Substitutions in a minibinder against Lactococcus ComGE

The target is late competence protein ComGE from Lactococcus.

Target sequence: MAFLSFLVTFLLSALTNSRQQEVQENQQIESLNVAQMAIESQLTELSLNGSVIKIRQDSTAIIISDHGKEILRLEAQN

Starting binder: PEARERAREVARELERELEGWVVRMETPDLESEDPREVAIVAFYLALAYMLKNPDEEGREAAAEAREILREAIQ

This is the structural model for those sequences.
Amino acid sequence: MAFLSFLVTFLLSALTNSRQQEVQENQQIESLNVAQMAIESQLTELSLNGSVIKIRQDSTAIIISDHGKEILRLEAQN
Amino acid sequence: PEARERAREVARELERELEGWVVRMETPDLESEDPREVAIVAFYLALAYMLKNPDEEGREAAAEAREILREAIQ
Repeated sequence: MAFLSFLVTFLLSALTNSRQQEVQENQQIESLNVAQMAIESQLTELSLNGSVIKIRQDSTAIIISDHGKEILRLEAQN
Repeated sequence: PEARERAREVARELERELEGWVVRMETPDLESEDPREVAIVAFYLALAYMLKNPDEEGREAAAEAREILREAIQ
């Protein structure tokens, strides 16, 4: 009884971890898809499908953020 | 397996094309065994390339990265 319950708990935990990883990756992929759309359309902002993409450029870098969190930064090496 | 290695190959080619630029990203490890994670890295690099090369060449790189990602999800 205890051994079988342990096995079931282990398997459910592994499935839950896999699903959580997939959800995070799917959100990341959607963020990148929306970022691509913004770049192609030459938009500095685009909100779509739960992503809030903003693209800003300063003198040294181009920064893409989603909900204010930096997801990509491109800088020229001196 | 095949999608993972294609994604790695594309990512490494993009890294070579981005030489002279520092790319910082919130990203998984390129050496991951998970084809989705490797394809995501390739997608980040393709977007960086589009920012550097906003013309047809950049769009083609992004399209290729998206196709690899689609295959990796399947």

All structures and changes in binding described here are predicted by computation, not measured.

The first trial is Y44F. Tyr44, on the binder's second helix, hydrogen-bonds to the target's Gln28 and lies against Leu32, Ile71 and Leu72. Predicted binding is essentially unchanged, and the starting design remains the incumbent. Phenylalanine touches the same residues without the hydrogen bond, so the hydroxyl appears dispensable.

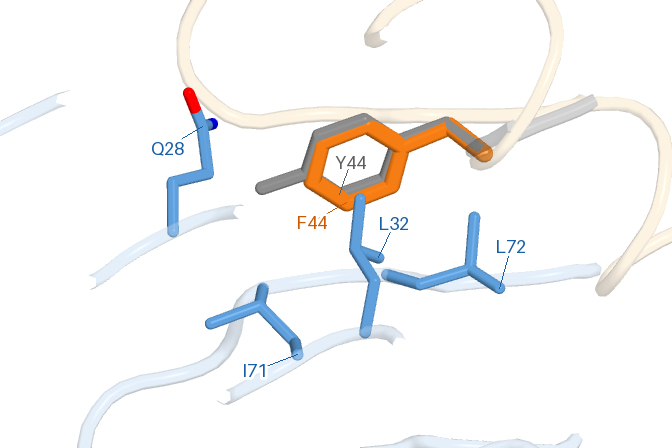
Y44F (old side chain gray, new one orange) is shown with target residues Gln28, Leu32, Ile71 and Leu72 (blue). These views use one predicted model apiece and draw its polar contacts as dashes; the text goes by what most predictions agree on, which may be fewer bonds.

Next, E26P alters a binder loop, where Glu26 forms a salt bridge with the target's Lys69 and a backbone hydrogen bond to Gln28. The variant ranks better and becomes the incumbent. Both interactions disappear, as does the hydrogen bond from binder Glu37 to target Gln21, but proline settles against the target's Ile71. Nonpolar contact and a stiffer loop may outweigh those polar links.

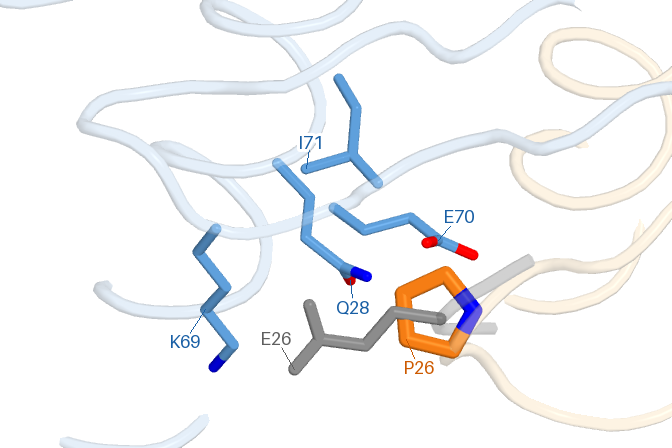
E26P is shown with target Gln28, Lys69, Glu70 and Ile71.

The third trial combines R24L, R59N, R66Q and L69E. Arg24, on the binder's strand, pairs backbones with the target's Arg73 and forms a salt bridge with Glu75. On the third helix, Arg59, Arg66 and Leu69 meet the target's Glu40, Gln36 and Ile29, respectively. Predicted binding is greatly reduced. The strand pairing survives, but all three helix positions disengage and the binder shifts, suggesting that this helix helps set its orientation.

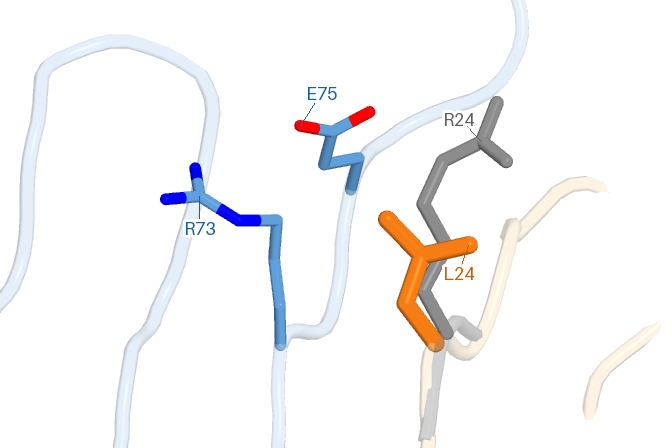
R24L is shown with target Arg73 and Glu75, the old binder laid onto the new pose.

R24S alone shortens the arginine that reaches the target's Arg73 and Glu75. The design ranks about the same, and the incumbent stays. Serine loses the salt bridge but keeps the backbone pairing, which seems to be what matters here.

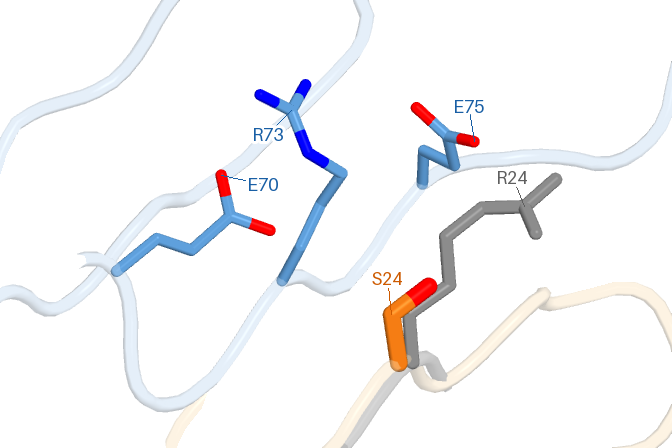
R24S is shown with target Glu70, Arg73 and Glu75.

M50I and L51V change neighbors on the binder's second helix. Met50 covers the target's Gln36, Ile39 and Glu40, while Leu51 reaches Ile39, Ile62 and Ile64. This pair is predicted to bind much worse. Isoleucine retains only Gln36, and valine trades Ile64 for Leu74. Both branch close to the backbone, which probably limits their reach and suits a helix less well.

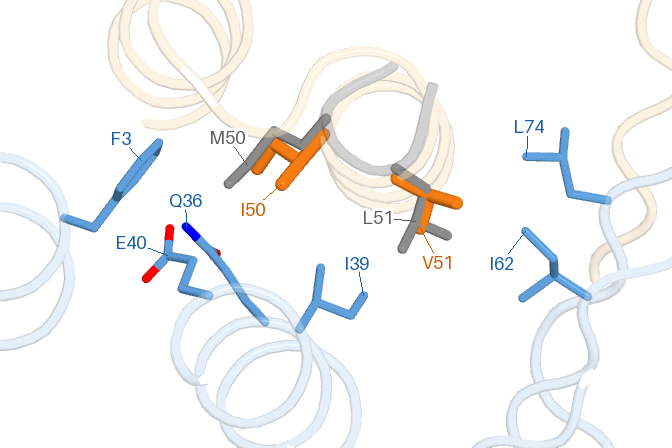
L51V and M50I are shown with target Phe3, Gln36, Ile39, Glu40, Ile62 and Leu74, the old binder laid onto the new pose.

The sixth trial joins V22T to R24S. Binder Val22 pairs backbones with the target's Glu75 and touches Gln77, while Arg24 engages Arg73 and Glu75. The ranking barely moves, and neither substitution is kept. Both backbone pairings persist, and binder Trp21 gains a backbone hydrogen bond to target Gln77. Such main-chain pairing may explain the tolerance for different side chains.

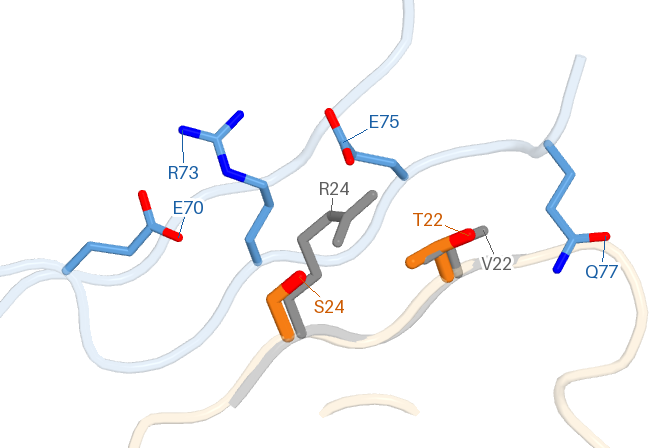
V22T and R24S are shown with target Glu70, Arg73, Glu75 and Gln77.

L18V, R24D, R36T and F43L follow together. Binder Leu18 grazes the target's Leu74, and Arg24 lies along Arg73. On the second helix, Arg36 forms a salt bridge with the target's Glu25 and a hydrogen bond to Asn26, while Phe43 rests on Leu32 and Asn33. The variant ranks far worse. No reliable binding arrangement emerges, so contacts cannot identify the cause.

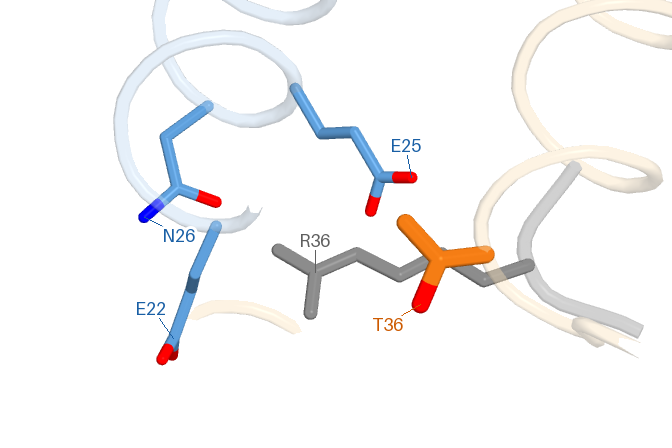
R36T is shown with target Glu22, Glu25 and Asn26, the variant laid onto the earlier pose.

The eighth trial makes R24E, V38A, F43Y and R59D. The binder's Arg24 and Arg59 meet the target's Glu75 and Glu40, Phe43 meets Leu32 and Asn33, and Val38 has no lasting target contact. Predicted binding is reduced. Tyrosine hydrogen-bonds to the target's Gln36, but the new Glu24 and Asp59 sit near its Glu70 and Glu40. Repulsion between these acids is a plausible cause.

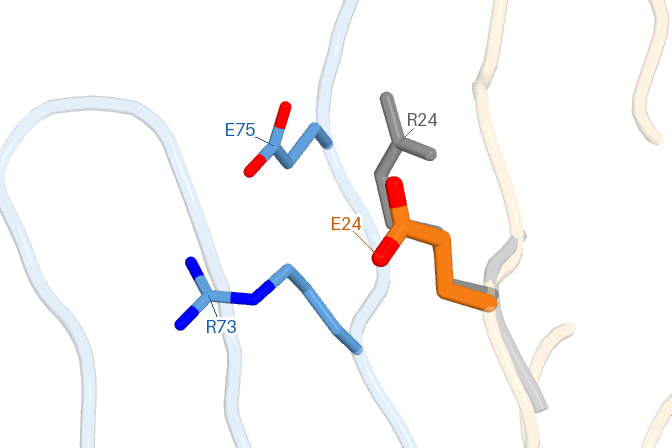
R24E is shown with target Arg73 and Glu75.

F43L by itself replaces the binder ring that spans the target's Leu32 and Asn33. The result ranks worse. Leucine keeps only Leu32, and binder Tyr44 and Arg59 lose contact with target Ile71 and Glu40. Despite new hydrogen bonds elsewhere, the smaller side chain seems to cover this helical surface too poorly.

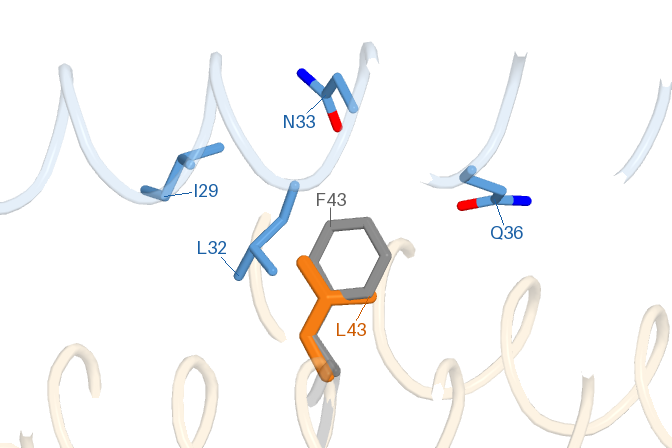
F43L is shown with target Ile29, Leu32, Asn33 and Gln36.

The tenth trial pairs V22T, at the valine beside the target's Glu75 and Gln77, with F43Y, at the ring over Leu32 and Asn33. The design is predicted to bind better, and both substitutions enter the incumbent. Tyrosine preserves the ring's contacts and hydrogen-bonds to the target's Asn33 and Gln36, while threonine bonds to Gln77. Since V22T made little difference alongside R24S, tyrosine is the likelier contributor, though it is not tested alone.

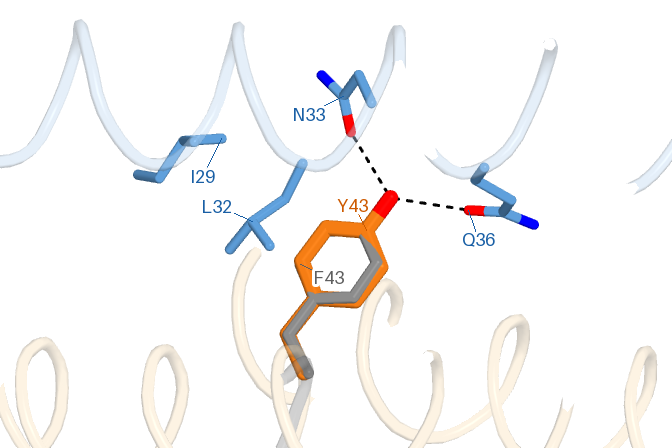
F43Y is shown with target Ile29, Leu32, Asn33 and Gln36.

R24Q, Y43H, L47I and R66K come next. Binder Arg24 bridges to the target's Glu75, Tyr43 bonds to Asn33 and Gln36, and Arg66 brushes those same amides. Leu47, midway along the second helix, contacts the target's Leu32, Gln36 and Ile39. Predicted binding falls sharply. Glutamine loses the salt bridge, histidine loses Asn33, and isoleucine exchanges Gln36 and Ile39 for Leu72. A looser fit against the target's helix may be responsible.

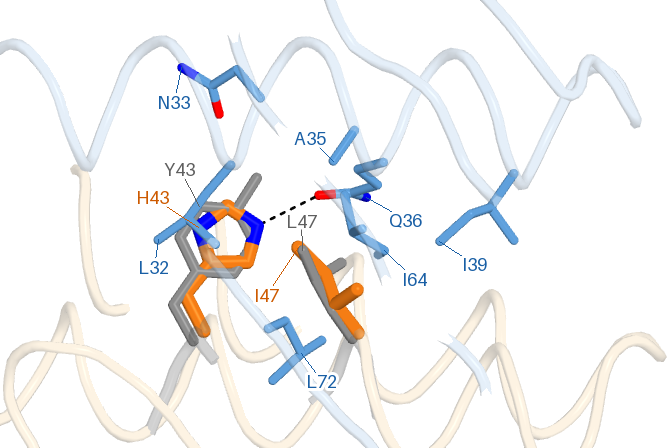
L47I and Y43H are shown with target Leu32, Asn33, Ala35, Gln36, Ile39, Ile64 and Leu72.

The twelfth trial introduces R24N, R36Y, A62V and R66W. Binder Arg24 and Arg36 form salt bridges with the target's Glu75 and Glu25, Ala62 touches Gln36, and Arg66 skims Asn33 and Gln36. Predicted binding is improved, and all four are carried forward. Tyrosine lies over the target's Glu25 and Ile29, hydrogen-bonding to the Glu25 backbone and to Gln28. Tryptophan covers Ile29 and Asn33, valine stays on Gln36, and asparagine maintains the strand pairing. Enclosing Ile29 with rings may repay the lost salt bridges, although no substitution can be credited individually.

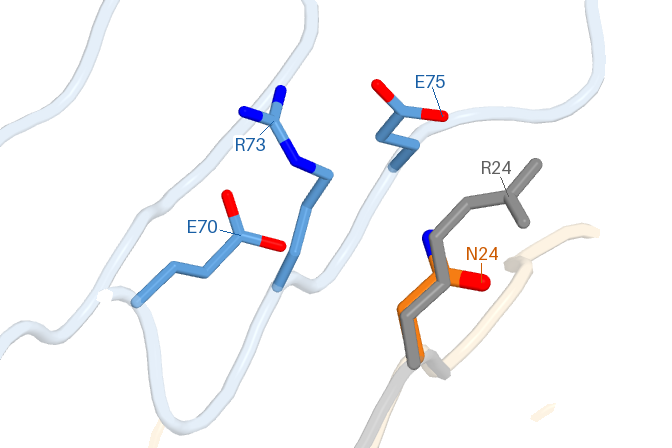
R24N is shown with target Glu70, Arg73 and Glu75.

In W21T with L47W, one tryptophan is removed and another added. Trp21, on the binder's strand, lies along the target's Leu74, Glu75 and Ala76, while Leu47 meets Leu32, Gln36 and Ile39. The variant ranks far worse, and its placement on the target is uncertain. Lost coverage of the strand or crowding at the helix could be responsible.

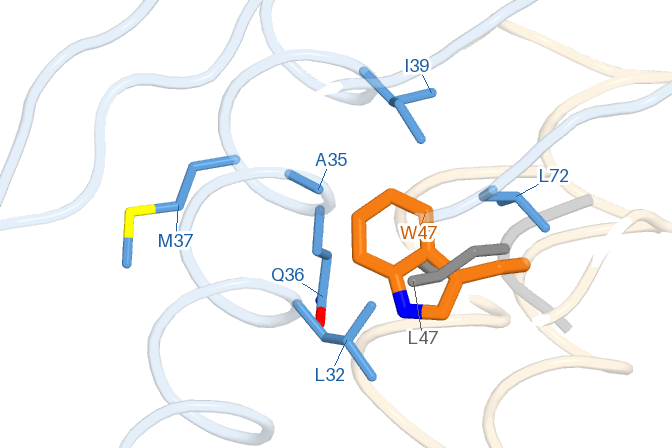
L47W is shown with target Leu32, Ala35, Gln36, Met37, Ile39 and Leu72, the variant laid onto the earlier pose.

W21F and A48L alter the binder tryptophan along the target's Leu74 to Ala76 and an alanine only just reaching Leu72 and Leu74. Predicted binding is much reduced. Phenylalanine keeps the nonpolar contacts but loses a backbone hydrogen bond to the target's Gln77. Leucine meets Leu72 and Leu74, while binder Leu51 and Lys52 lose Leu74. The added bulk may displace its neighbors.

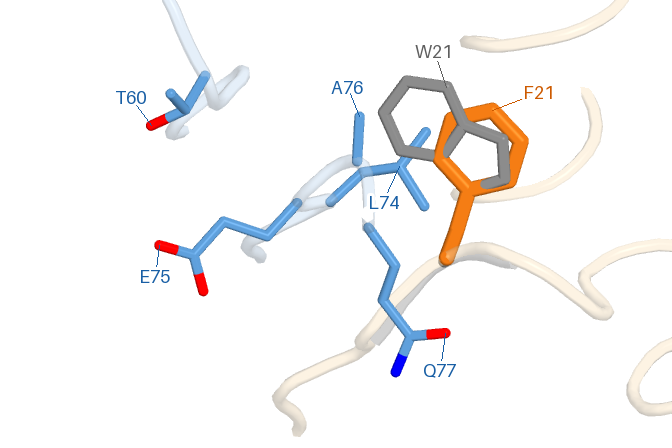
W21F is shown with target Thr60, Leu74, Glu75, Ala76 and Gln77.

The fifteenth trial comprises L47W, M50Y, K52N and W66E. Binder Leu47 and Met50 flank the target's Ile39, Lys52 touches Leu74, and Trp66 covers Ile29 and Asn33. The design is predicted to bind far worse. Trp47 reaches additional target residues, including Ala35 and Ile64, and Tyr50 bonds to Glu40. However, Asn52 nearly loses Leu74, Glu66 loses Asn33, and binder Tyr36 gives up its hydrogen bonds. Larger central residues may disturb the fit farther along the helix.

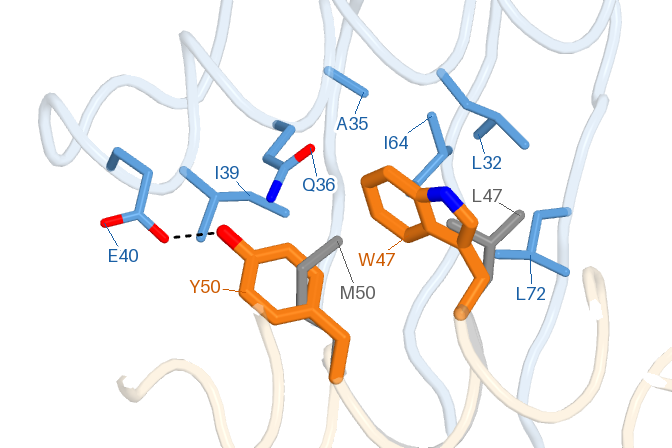
L47W and M50Y are shown with target Leu32, Ala35, Gln36, Ile39, Glu40, Ile64 and Leu72, the old binder laid onto the new pose.

P26R and K52F replace the binder proline on the target's Ile71 and the lysine on Leu74. The pair ranks far worse. Arginine pairs backbones with Ile71 but brings positive charge near the target's Lys69, while phenylalanine adds contact with Ile62. Binder Ile40 and Tyr44 lose links to target Leu32 and Gln28. Repulsion, a looser loop or the new ring's bulk could each contribute.

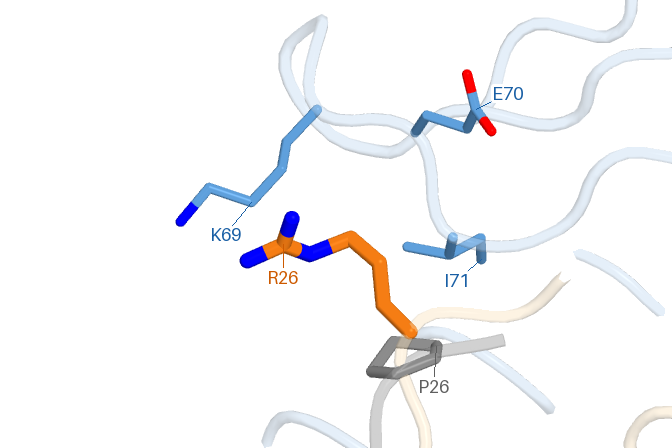
P26R is shown with target Lys69, Glu70 and Ile71.

Y44T is then combined with I73V. Binder Tyr44 bonds to the target's Gln28 and contacts Leu32 and Leu72, while Ile73, on the third helix, grazes Ile29. Predicted binding is about the same, so the incumbent stands. Threonine keeps only Leu72, which binder Ala48 now also touches, and valine remains marginal. Even the ring at position 44 appears dispensable.

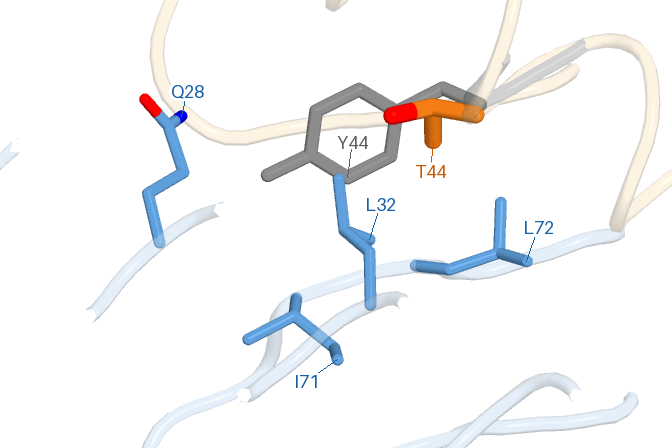
Y44T is shown with target Gln28, Leu32, Ile71 and Leu72.

Y44E and L47F change two binder residues that share the target's Leu32, with Tyr44 also reaching Gln28 and Leu72, and Leu47 reaching Gln36 and Ile39. The ranking is much worse. Glutamate makes little contact, and phenylalanine extends to the target's Ala35 and Ile64. As in the L47W and M50Y combination, binder Tyr36 loses its bonds to target Glu25 and Gln28. Crowding is plausible, as is the cost of placing charge beside leucines.

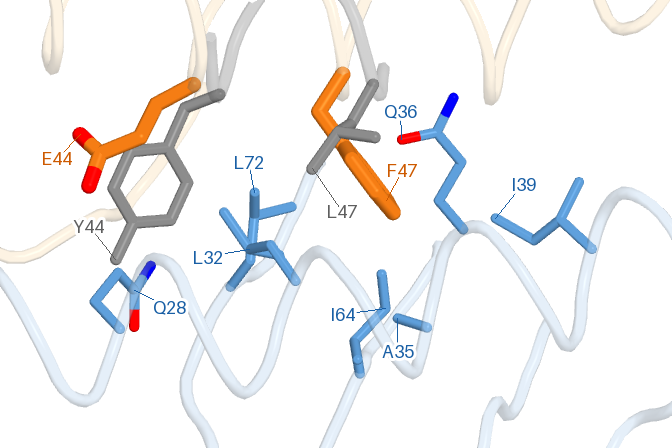
L47F and Y44E are shown with target Gln28, Leu32, Ala35, Gln36, Ile39, Ile64 and Leu72.

Another trial brings together G20Y, V23E, I40A and I73L. Binder Gly20 pairs backbones with the target's Gln77, Val23 lightly touches Leu72 to Leu74, Ile40 rests on Gln28 and Leu32, and Ile73 skims Ile29. Predicted binding is greatly reduced. The complex cannot be modelled with confidence, leaving the cause open, though replacing a loop glycine or adding charge to the strand could disrupt the pairing.

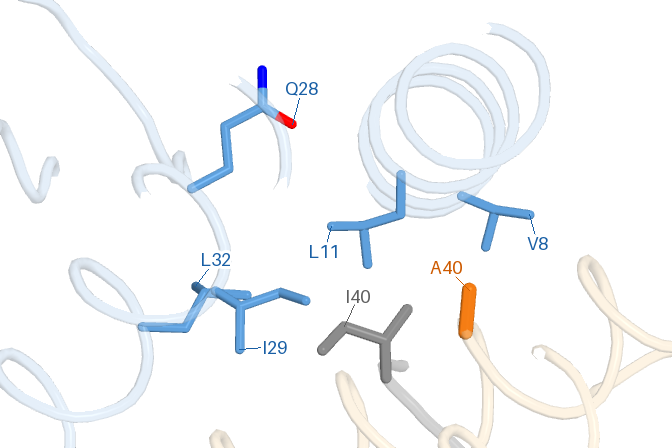
I40A is shown with target Val8, Leu11, Gln28, Ile29 and Leu32.

The best design is the incumbent from the twelfth trial, carrying V22T, R24N, E26P, R36Y, F43Y, A62V and R66W. It ranks far better than the start, and its interface is predicted with confidence.

Final binder: PEARERAREVARELERELEGWTVNMPTPDLESEDPYEVAIVAYYLALAYMLKNPDEEGREAVAEAWEILREAIQ

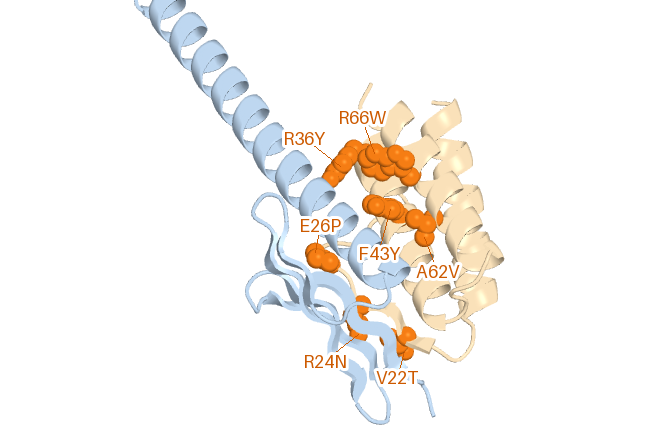
The final complex has the target in pale blue, the binder in pale orange and the substituted side chains as orange spheres.

For this target, the predictions favor a binder strand whose positions 20, 22 and 24 pair backbones with the target's Gln77, Glu75 and Arg73, with Trp21 lying alongside and Pro26 against the target's Ile71. Small polar side chains suffice at 22 and 24. Facing the target's helix, they favor aromatic rings at binder positions 36, 43 and 66, covering Ile29 and Leu32 and offering hydroxyls to Gln28, Asn33 and Gln36.

The best-ranked design keeps Ile40, Leu47, Met50 and Leu51 along the target's nonpolar surface from Leu32 and Ile39 to Ile62 and Leu74, while binder position 44 accepts phenylalanine or threonine. The predictions disfavor leucine at 43 and, on evidence from combined substitutions only, added bulk at 47 and 48 and beta-branched residues at 47, 50 and 51. On the same footing, they discourage acids near the target's Glu40 and Glu70 and positive charge near its Lys69.